The target is a YCII-related domain-containing protein from Sphingobium.

Target sequence: MGTFVFEALDRPGMEARRLQARDLHRAYIRNTPTGMRCVLGGPLRERADGPMHGTLLVFEADNADDVRTFMANDPYQLADLFEMVTVWEWSLGLGHIVVG

Starting antibody Fv: VH: QVQLVQSGAEVKETGESLNISCKVSGNSFIAGTFSWVRQMPGNGLEWMGRIVLFDSFTNYRPSFQGHVTISADKSTSTAYLQWRSLKASDTAMYYCARRTPVYVGDRTFYNGMAIWGQGTMVTVSS VL: EIVMTQSPLTLPVTPGAPASISCRSSQSVVHRSGYNLLDWYLQKPGQSPQLLIYLASNRASGVPDRFSGSGSGTDFTLKISRVEAEDVGVYYCMQYLNSRDFGQGTRLEIK

Computed backbone of the complex, before any changes:
Amino acid sequence: MGTFVFEALDRPGMEARRLQARDLHRAYIRNTPTGMRCVLGGPLRERADGPMHGTLLVFEADNADDVRTFMANDPYQLADLFEMVTVWEWSLGLGHIVVG
Amino acid sequence: QVQLVQSGAEVKETGESLNISCKVSGNSFIAGTFSWVRQMPGNGLEWMGRIVLFDSFTNYRPSFQGHVTISADKSTSTAYLQWRSLKASDTAMYYCARRTPVYVGDRTFYNGMAIWGQGTMVTVSS
Amino acid sequence: EIVMTQSPLTLPVTPGAPASISCRSSQSVVHRSGYNLLDWYLQKPGQSPQLLIYLASNRASGVPDRFSGSGSGTDFTLKISRVEAEDVGVYYCMQYLNSRDFGQGTRLEIK
């Protein structure tokens, strides 16, 4: 069991497409396989009032490849939003994850 | 190995309709995109537009908007390029193509178009 | 629309000699990730285009190491270190940052 960051950067001009898929995406990441949980997440923006240009999610999972396999069927991925995807292993150094 | 197999050559007259196809073969159901590329006789490559299989979203080069329709059928993993009324200037080779993931270190990126169909020659006589 | 300009348009090359093809874009093709979204394709006589180089400098699977790509932003180069007879065809650059735009092509000829 570890903590992993899923980071994705969109193709240019994808905000409308992202909004169209958002409900499906949110349902997908809340319905994870046994041993996996999405504990934090949200869109990336360059500025607070600017358009979304990516996604950052934090998973508890057994390994990074399980996260990659799960996110391969994410509605944002299927809608062809992403130009770059990275899964990082992550260690909490400051703060805490609030389980809601 | 994923392959794109296109429908056969077409000989048509101006004003006729036409629907040509591009089917994925192999073991992969493909969530992703199909692009169509035109090559007029003796000329270079020209991207026409694309379709996202997941939700059938289409994106056209403006010069083709309204002249052609790009569609897909998820159940057969097939993309289509359709004309309601052909013009003599539609005489060309038409390719379908799709982007694939590529890896640079631990990151996943995508190429523009790595898998290409064999092409469909369309000849339109007046 | 990003205009892609290739030079030369025709490139006669002696077998075994190096070749170099330039591609210039009217706008930067750099994505937010810092990578250049530029491909090179080869279309051999009577064949479909094939991907040679992706992300400006990465060889596609099965492409010989005599092919290399370089450049960034708006200026890109495809090099062939030693041209072979099988390299004959038309070479295209293509940007895919916004839409997709091909260069006009460079016809590589032997002799």

All structures and binding outcomes here are predictions, with no experimental measurements behind them.

## Mutant 1: H:Arg107

What happens on changing H:Arg107 to Asn? (H: and L: mark the antibody's heavy and light chains, each numbered sequentially; unprefixed residues are the target's.) This CDR-H3 arginine lies against the strand residues Met84 and Thr86.

Result: The mutation is predicted to be tolerated, and the starting design remains the incumbent. Asn keeps the Met84 contact and hydrogen-bonds to Thr86, so a positive charge seems unnecessary here.

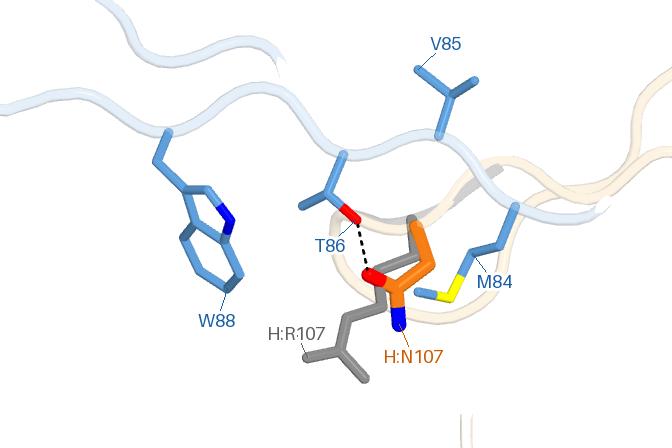
H:Arg107 to Asn near Met84 and Thr86, with the old side chain gray, the new one orange and target residues blue. Throughout, dashed lines are the polar contacts of just the one model drawn; some don't hold up in repeat predictions, and the text doesn't count them.

## Mutant 2: H:Asp55 and others

What about H:Asp55 to Arg, H:Arg99 to Lys, H:Arg107 to Tyr and L:His31 to Phe? H:Asp55 forms a salt bridge with Arg17, as H:Arg99 does with Asp80 and Glu83. H:Arg107 touches the strand, and L:His31 meets Glu83 and hydrogen-bonds to Asp10's backbone.

Result: The mutant scores far below the incumbent. H:Tyr107 reaches Trp88 and L:Phe31 reaches Leu9, but the bridges to Arg17 and Glu83 disappear. Reversing the charge beside Arg17 is a plausible cause.

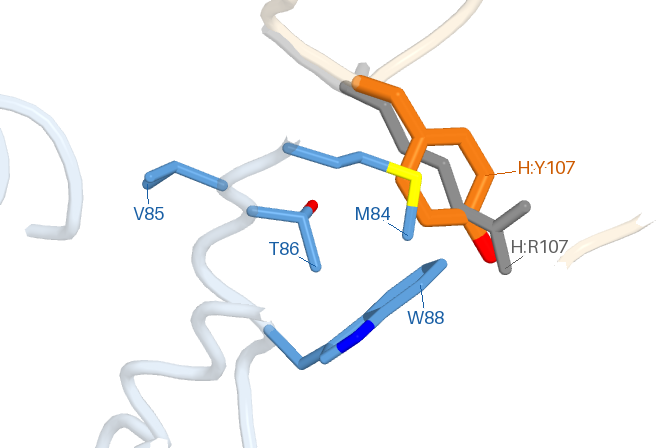
H:Arg107 to Tyr beside Met84, Thr86 and Trp88.

## Mutant 3: L:His31

How does L:His31 to Gly fare alone? In CDR-L1, the histidine bonds to Asp10's backbone and rests on Glu83.

Result: Predicted affinity increases, and this mutant becomes the incumbent. Glycine only grazes Glu83, while neighboring L:Arg32 gains contact with Leu9. Removing the side chain may let the loop settle more comfortably.

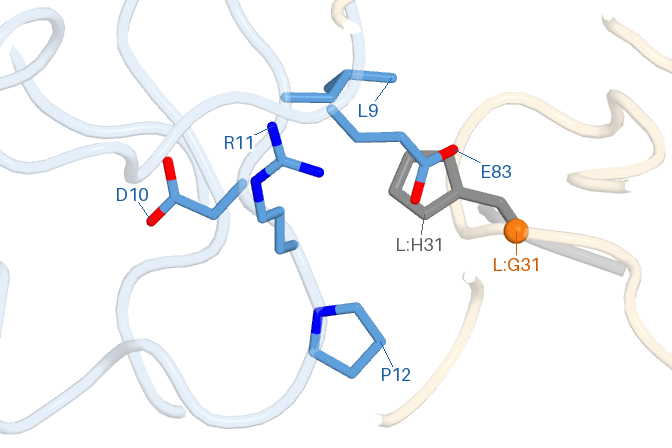
L:His31 to Gly near Leu9, Asp10 and Glu83.

## Mutant 4: H:Tyr110 and others

What follows from H:Phe57 to Tyr, H:Phe109 to Tyr, H:Tyr110 to Phe and L:Gly31 to Ser? The phenylalanines touch Arg17 and Met84 respectively, H:Tyr110 hydrogen-bonds to Gln77, and L:Gly31 brushes Glu83.

Result: There is a large predicted loss. Both new tyrosines keep the old partners, H:Phe110 trades Gln77 for Glu83, and L:Ser31 bonds to Glu83. L:Arg32 loses Leu9, hinting that the glycine's benefit is undone, though no mutation is isolated.

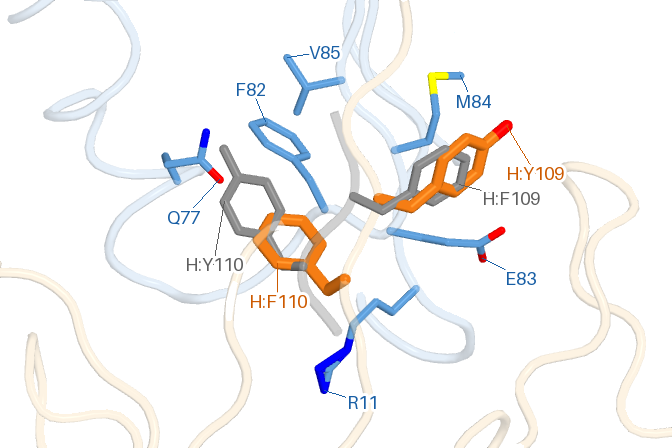
H:Tyr110 to Phe and H:Phe109 to Tyr near Gln77, Glu83 and Met84.

## Mutant 5: H:Val52 and others

What do H:Val52 to Leu, H:Asp55 to Tyr, H:Phe109 to Leu and L:Leu97 to Tyr do? H:Val52 sits on Ala79 and Asp80, H:Asp55 pairs with Arg17, H:Phe109 touches Met84, and L:Leu97 touches Pro12.

Result: The set is predicted to weaken binding. H:Tyr55 spreads over the helical residues Ala21, Leu24, Pro75, Leu78 and Ala79, while H:Phe54 loses Pro75 and Ala79. The tyrosine apparently displaces its neighbor while giving up a salt bridge.

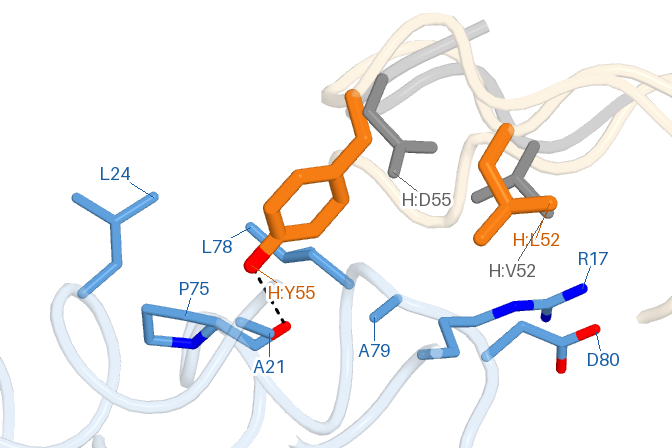
H:Asp55 to Tyr and H:Val52 to Leu near Arg17, Leu24, Pro75 and Ala79.

## Mutant 6: H:Asp55

What is the effect of H:Asp55 to Ser alone? This CDR-H2 aspartate pairs with Arg17 on a target helix.

Result: Predicted affinity decreases sharply. Serine makes no lasting contact, and H:Arg50 now lies close to the like-charged Arg17. The aspartate probably both anchors the loop and offsets positive charge.

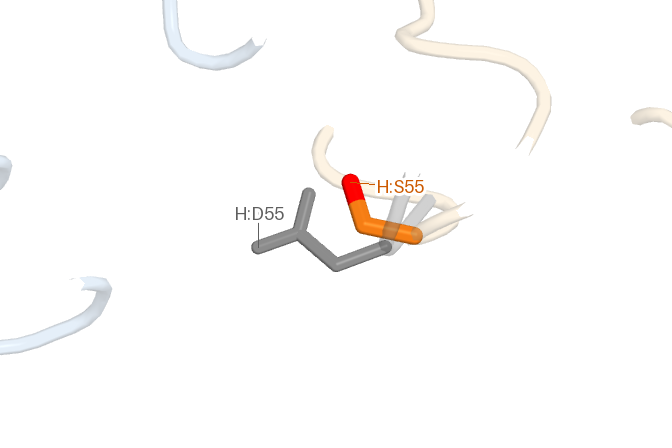
H:Asp55 to Ser, with the old binder overlaid on the new pose and no target residue near enough to draw.

## Mutant 7: H:Phe54 and others

How about H:Phe54 to Arg, H:Asp106 to Pro, H:Phe109 to Tyr and L:Gly31 to Ser? H:Phe54 covers Pro75, Leu78 and Ala79, and H:Phe109 touches Met84. H:Asp106 skims Val85 to Val87, and L:Gly31 skims Glu83.

Result: The combination is predicted to be very damaging. Despite new hydrogen bonds at the other mutated sites, H:Arg54 retains only Leu78. A charged side chain probably suits this hydrophobic patch poorly, although the other mutations may contribute.

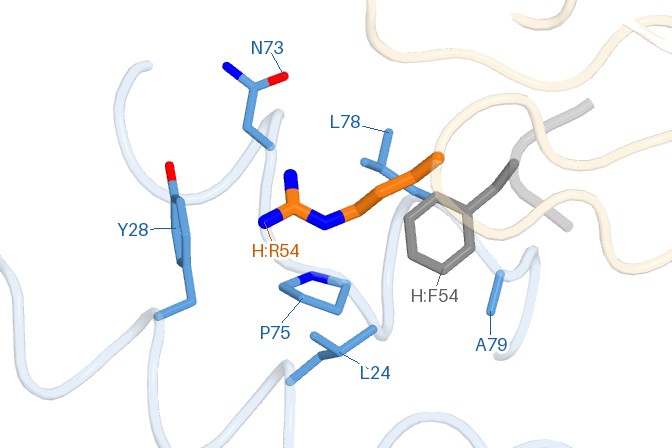
H:Phe54 to Arg near Pro75, Leu78 and Ala79.

## Mutant 8: H:Arg50 and others

What comes of H:Arg50 to Asn, H:Val52 to Tyr, H:Asp106 to Arg and L:Arg32 to Thr? H:Arg50 pairs with Asp80, H:Val52 touches Ala79 and Asp80, and H:Asp106 grazes the strand. L:Arg32 lies against Leu9 and His53 and hydrogen-bonds to Asp10, Arg11 and Glu83.

Result: This mutant scores below the incumbent. H:Asn50 loses contact, H:Tyr52 reaches Arg17, L:Thr32 gives up Leu9 and His53, and H:Arg106 approaches Arg68. Lost packing and charge repulsion could both matter.

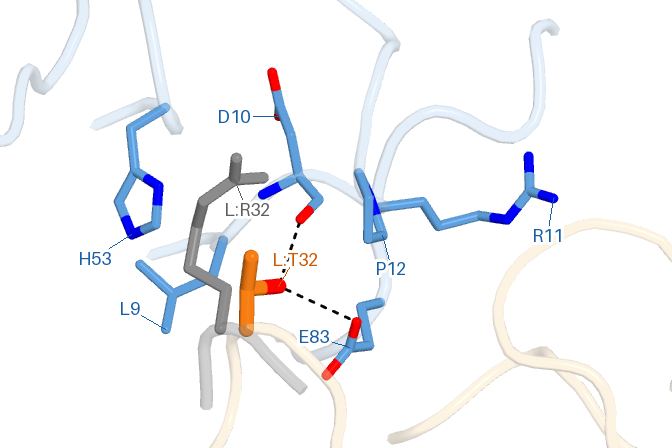
L:Arg32 to Thr near Leu9, Asp10, His53 and Glu83.

## Mutant 9: L:Arg32 and others

What if the mutations are H:Arg107 to Tyr, L:Arg32 to Lys, L:Leu37 to Met and L:Leu97 to Ile? H:Arg107 spans Met84, Thr86 and Trp88, while L:Arg32 meets Leu9 and His53. The leucines touch Glu83 and Pro12 respectively.

Result: Predicted affinity decreases. L:Met37 keeps Glu83, but H:Tyr107 swaps its packing for a backbone bond to Val87, L:Lys32 loses Leu9, and L:Ile97 scarcely reaches Pro12. A looser fit at several sites may explain the drop.

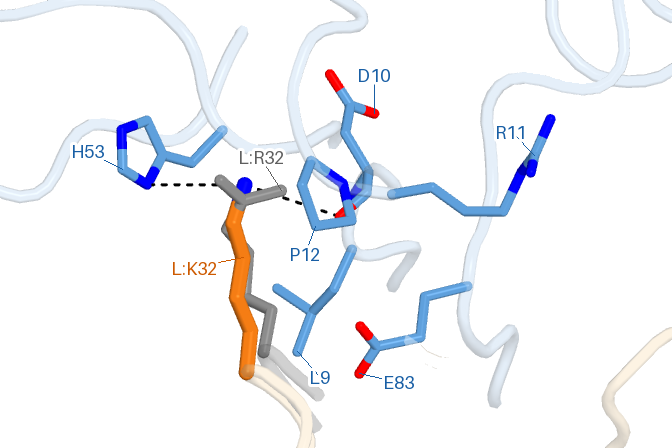
L:Arg32 to Lys near Leu9, Asp10 and His53.

## Mutant 10: L:Ser33 and others

How do H:Phe29 to Leu, H:Thr108 to Ile, L:Gly31 to Tyr and L:Ser33 to Glu fare? H:Phe29 brushes Ala72 and Asn73, and H:Thr108 pairs backbones with Val85. L:Gly31 grazes Glu83, while L:Ser33 hydrogen-bonds to it and touches Met84.

Result: The outcome is a predicted loss. H:Ile108 keeps the backbone bond and L:Tyr31 makes histidine-like contacts, but H:Leu29 and L:Glu33 have no stable partners. Glu83 may repel the new glutamate.

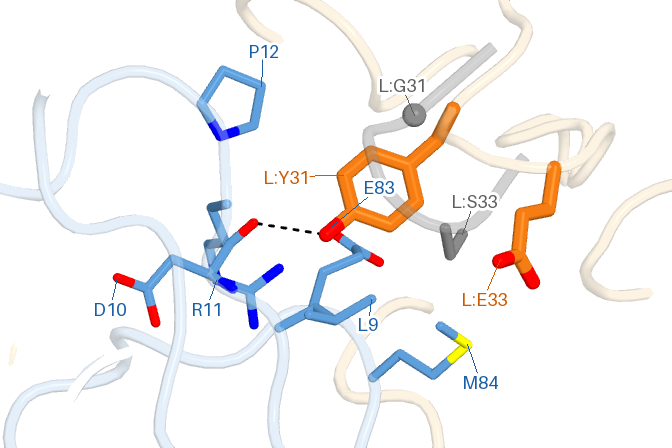
L:Gly31 to Tyr and L:Ser33 to Glu near Asp10, Glu83 and Met84.

## Mutant 11: H:Arg99 and others

What about H:Asp55 to Glu, H:Arg99 to Asn, L:Arg32 to Gln and L:Leu97 to Phe? H:Asp55 and H:Arg99 form salt bridges with Arg17 and Asp80 respectively. L:Arg32 meets Leu9 and His53, and L:Leu97 meets Pro12.

Result: The mutant falls far below the incumbent. The light-chain replacements keep most contacts, but both bridges vanish, the likeliest cause. Glutamate's failure to engage Arg17 suggests that length matters alongside charge.

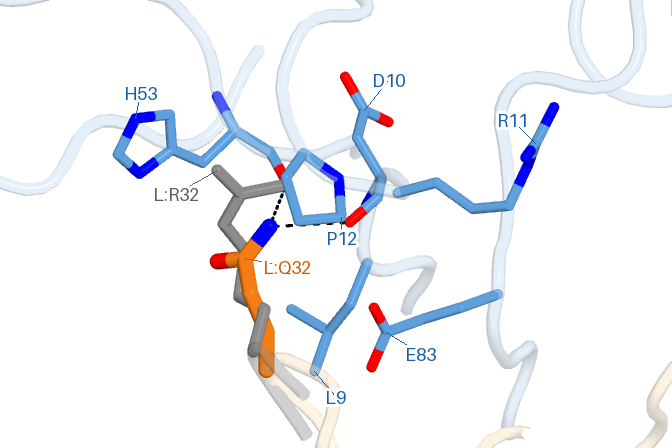
L:Arg32 to Gln near Leu9, Asp10 and His53.

## Mutant 12: H:Arg50

What does H:Arg50 to Ser do alone? This CDR-H2 arginine forms a salt bridge with the loop residue Asp80.

Result: The mutant scores about level with the incumbent, which stays. Serine makes no lasting contact, so the bridge appears dispensable, perhaps because H:Arg99 also pairs with Asp80.

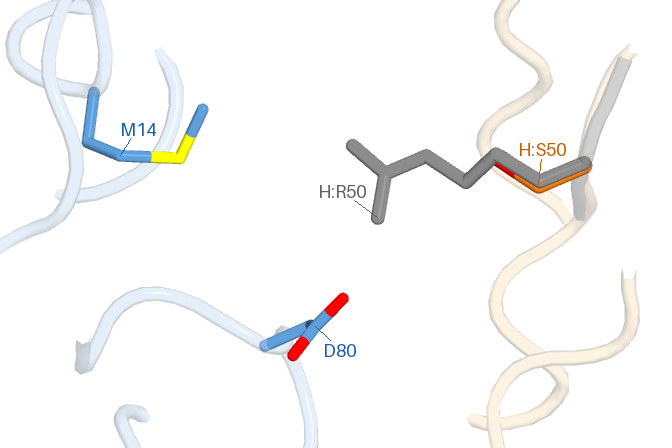
H:Arg50 to Ser near Met14 and Asp80.

## Mutant 13: H:Arg50

And H:Arg50 to Gly, at the same Asp80 salt bridge?

Result: Predicted affinity is essentially unchanged, and the mutation is not kept. Glycine has no stable target contact, again suggesting that this side chain contributes little.

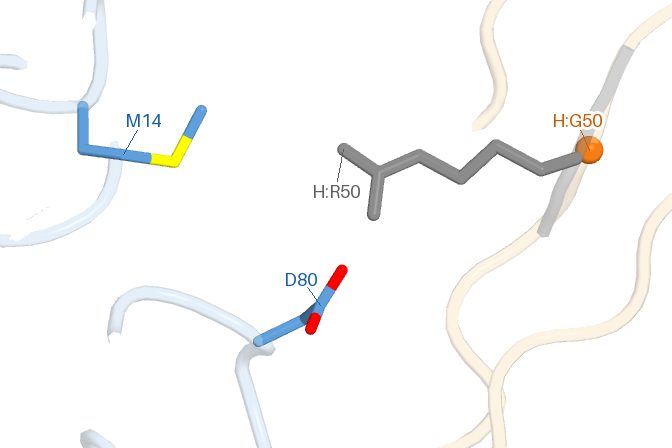
H:Arg50 to Gly near Met14 and Asp80.

## Mutant 14: L:Arg32

How does L:Arg32 to Gln fare by itself? The arginine rests on Leu9 and His53 and bonds to Asp10, Arg11 and Glu83.

Result: It is predicted to be tolerated, without displacing the incumbent. Glutamine loses the Arg11 bond but keeps the rest and adds bonds to His53. Reach and hydrogen bonding seem to matter more than charge, and mutant 11's loss probably arises elsewhere.

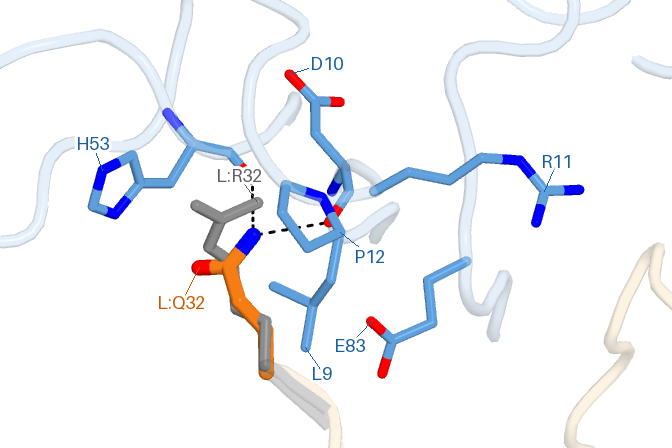
L:Arg32 to Gln alone, near Leu9, His53 and Glu83.

## Mutant 15: H:Ala31 and others

What follows from H:Ala31 to Arg, H:Phe57 to Asp, H:Thr108 to Leu and H:Tyr110 to Phe? H:Ala31, in CDR-H1, has no lasting contact in the incumbent, and H:Phe57 leans on Arg17. H:Thr108 pairs backbones with Val85, and H:Tyr110 hydrogen-bonds to Gln77.

Result: The set is predicted to strengthen binding and becomes the incumbent. H:Arg31 bonds to Asn73 and touches Leu78, while H:Asp57 adds a salt bridge to Arg17. H:Leu108 keeps the backbone bond and packs against Val85, and H:Phe110 lies against Gln77 and Phe82. Better charge pairing and hydrophobic contact plausibly help, but no single mutation can be credited.

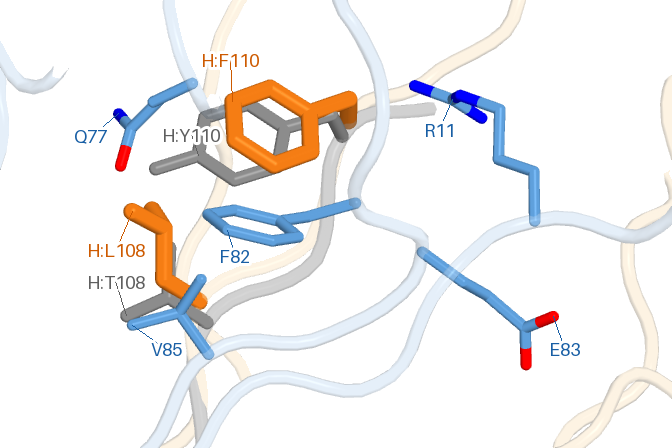
H:Tyr110 to Phe and H:Thr108 to Leu near Gln77, Phe82 and Val85.

## Mutant 16: H:Phe109

What does H:Phe109 to Tyr do alone? This CDR-H3 ring rests on Met84.

Result: It is predicted to be damaging. Tyrosine still touches Met84, while H:Phe110 loses Gln77 and gains Glu83. The hydroxyl may disturb the loop, though the contacts offer no clear explanation. The mutation may also contribute to the losses in mutants 4 and 7.

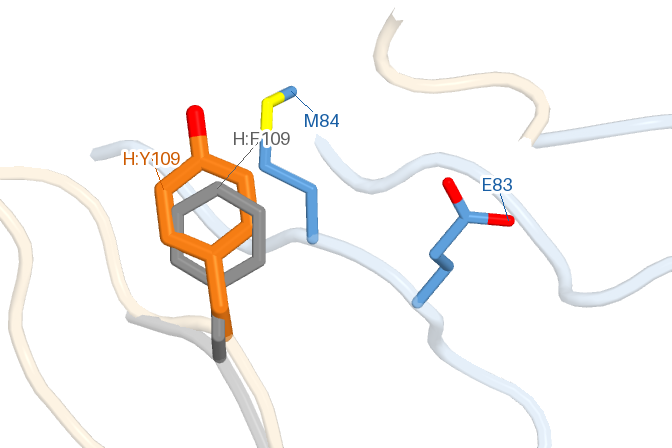
H:Phe109 to Tyr beside Glu83 and Met84.

## What the target wants

The best design overall is mutant 15, carrying L:His31 to Gly, H:Ala31 to Arg, H:Phe57 to Asp, H:Thr108 to Leu and H:Tyr110 to Phe.

Final sequence: VH: QVQLVQSGAEVKETGESLNISCKVSGNSFIRGTFSWVRQMPGNGLEWMGRIVLFDSDTNYRPSFQGHVTISADKSTSTAYLQWRSLKASDTAMYYCARRTPVYVGDRLFFNGMAIWGQGTMVTVSS VL: EIVMTQSPLTLPVTPGAPASISCRSSQSVVGRSGYNLLDWYLQKPGQSPQLLIYLASNRASGVPDRFSGSGSGTDFTLKISRVEAEDVGVYYCMQYLNSRDFGQGTRLEIK

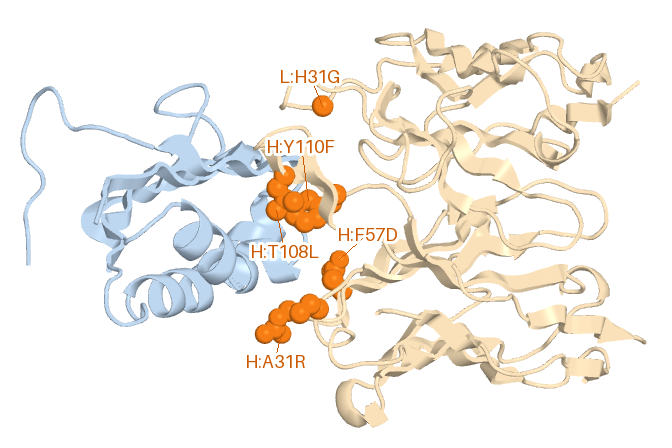
The final complex, with the target pale blue, the binder pale orange and side chains that differ from the start as orange spheres.

The predictions favor acidic partners for Arg17, above all H:Asp55, and glycine at L:31. They also favor a design with H:Phe54 on the hydrophobic helical patch, H:Arg99 against Asp80, and hydrophobic side chains at H:108 to H:110 along Phe82, Met84 and Val85. L:32 suits a long polar residue, and L:Ser33 supplies hydrogen bonds to Glu83. Support for H:Phe54, H:Arg99, L:Ser33 and the heavy-chain additions comes only from combined mutations.

H:50 and H:107 tolerate some smaller, uncharged residues. The predictions argue against replacing H:Asp55, restoring a side chain at L:31 or adding a hydroxyl at H:109, and more tentatively against placing like charges near Arg17, Arg68 or Glu83.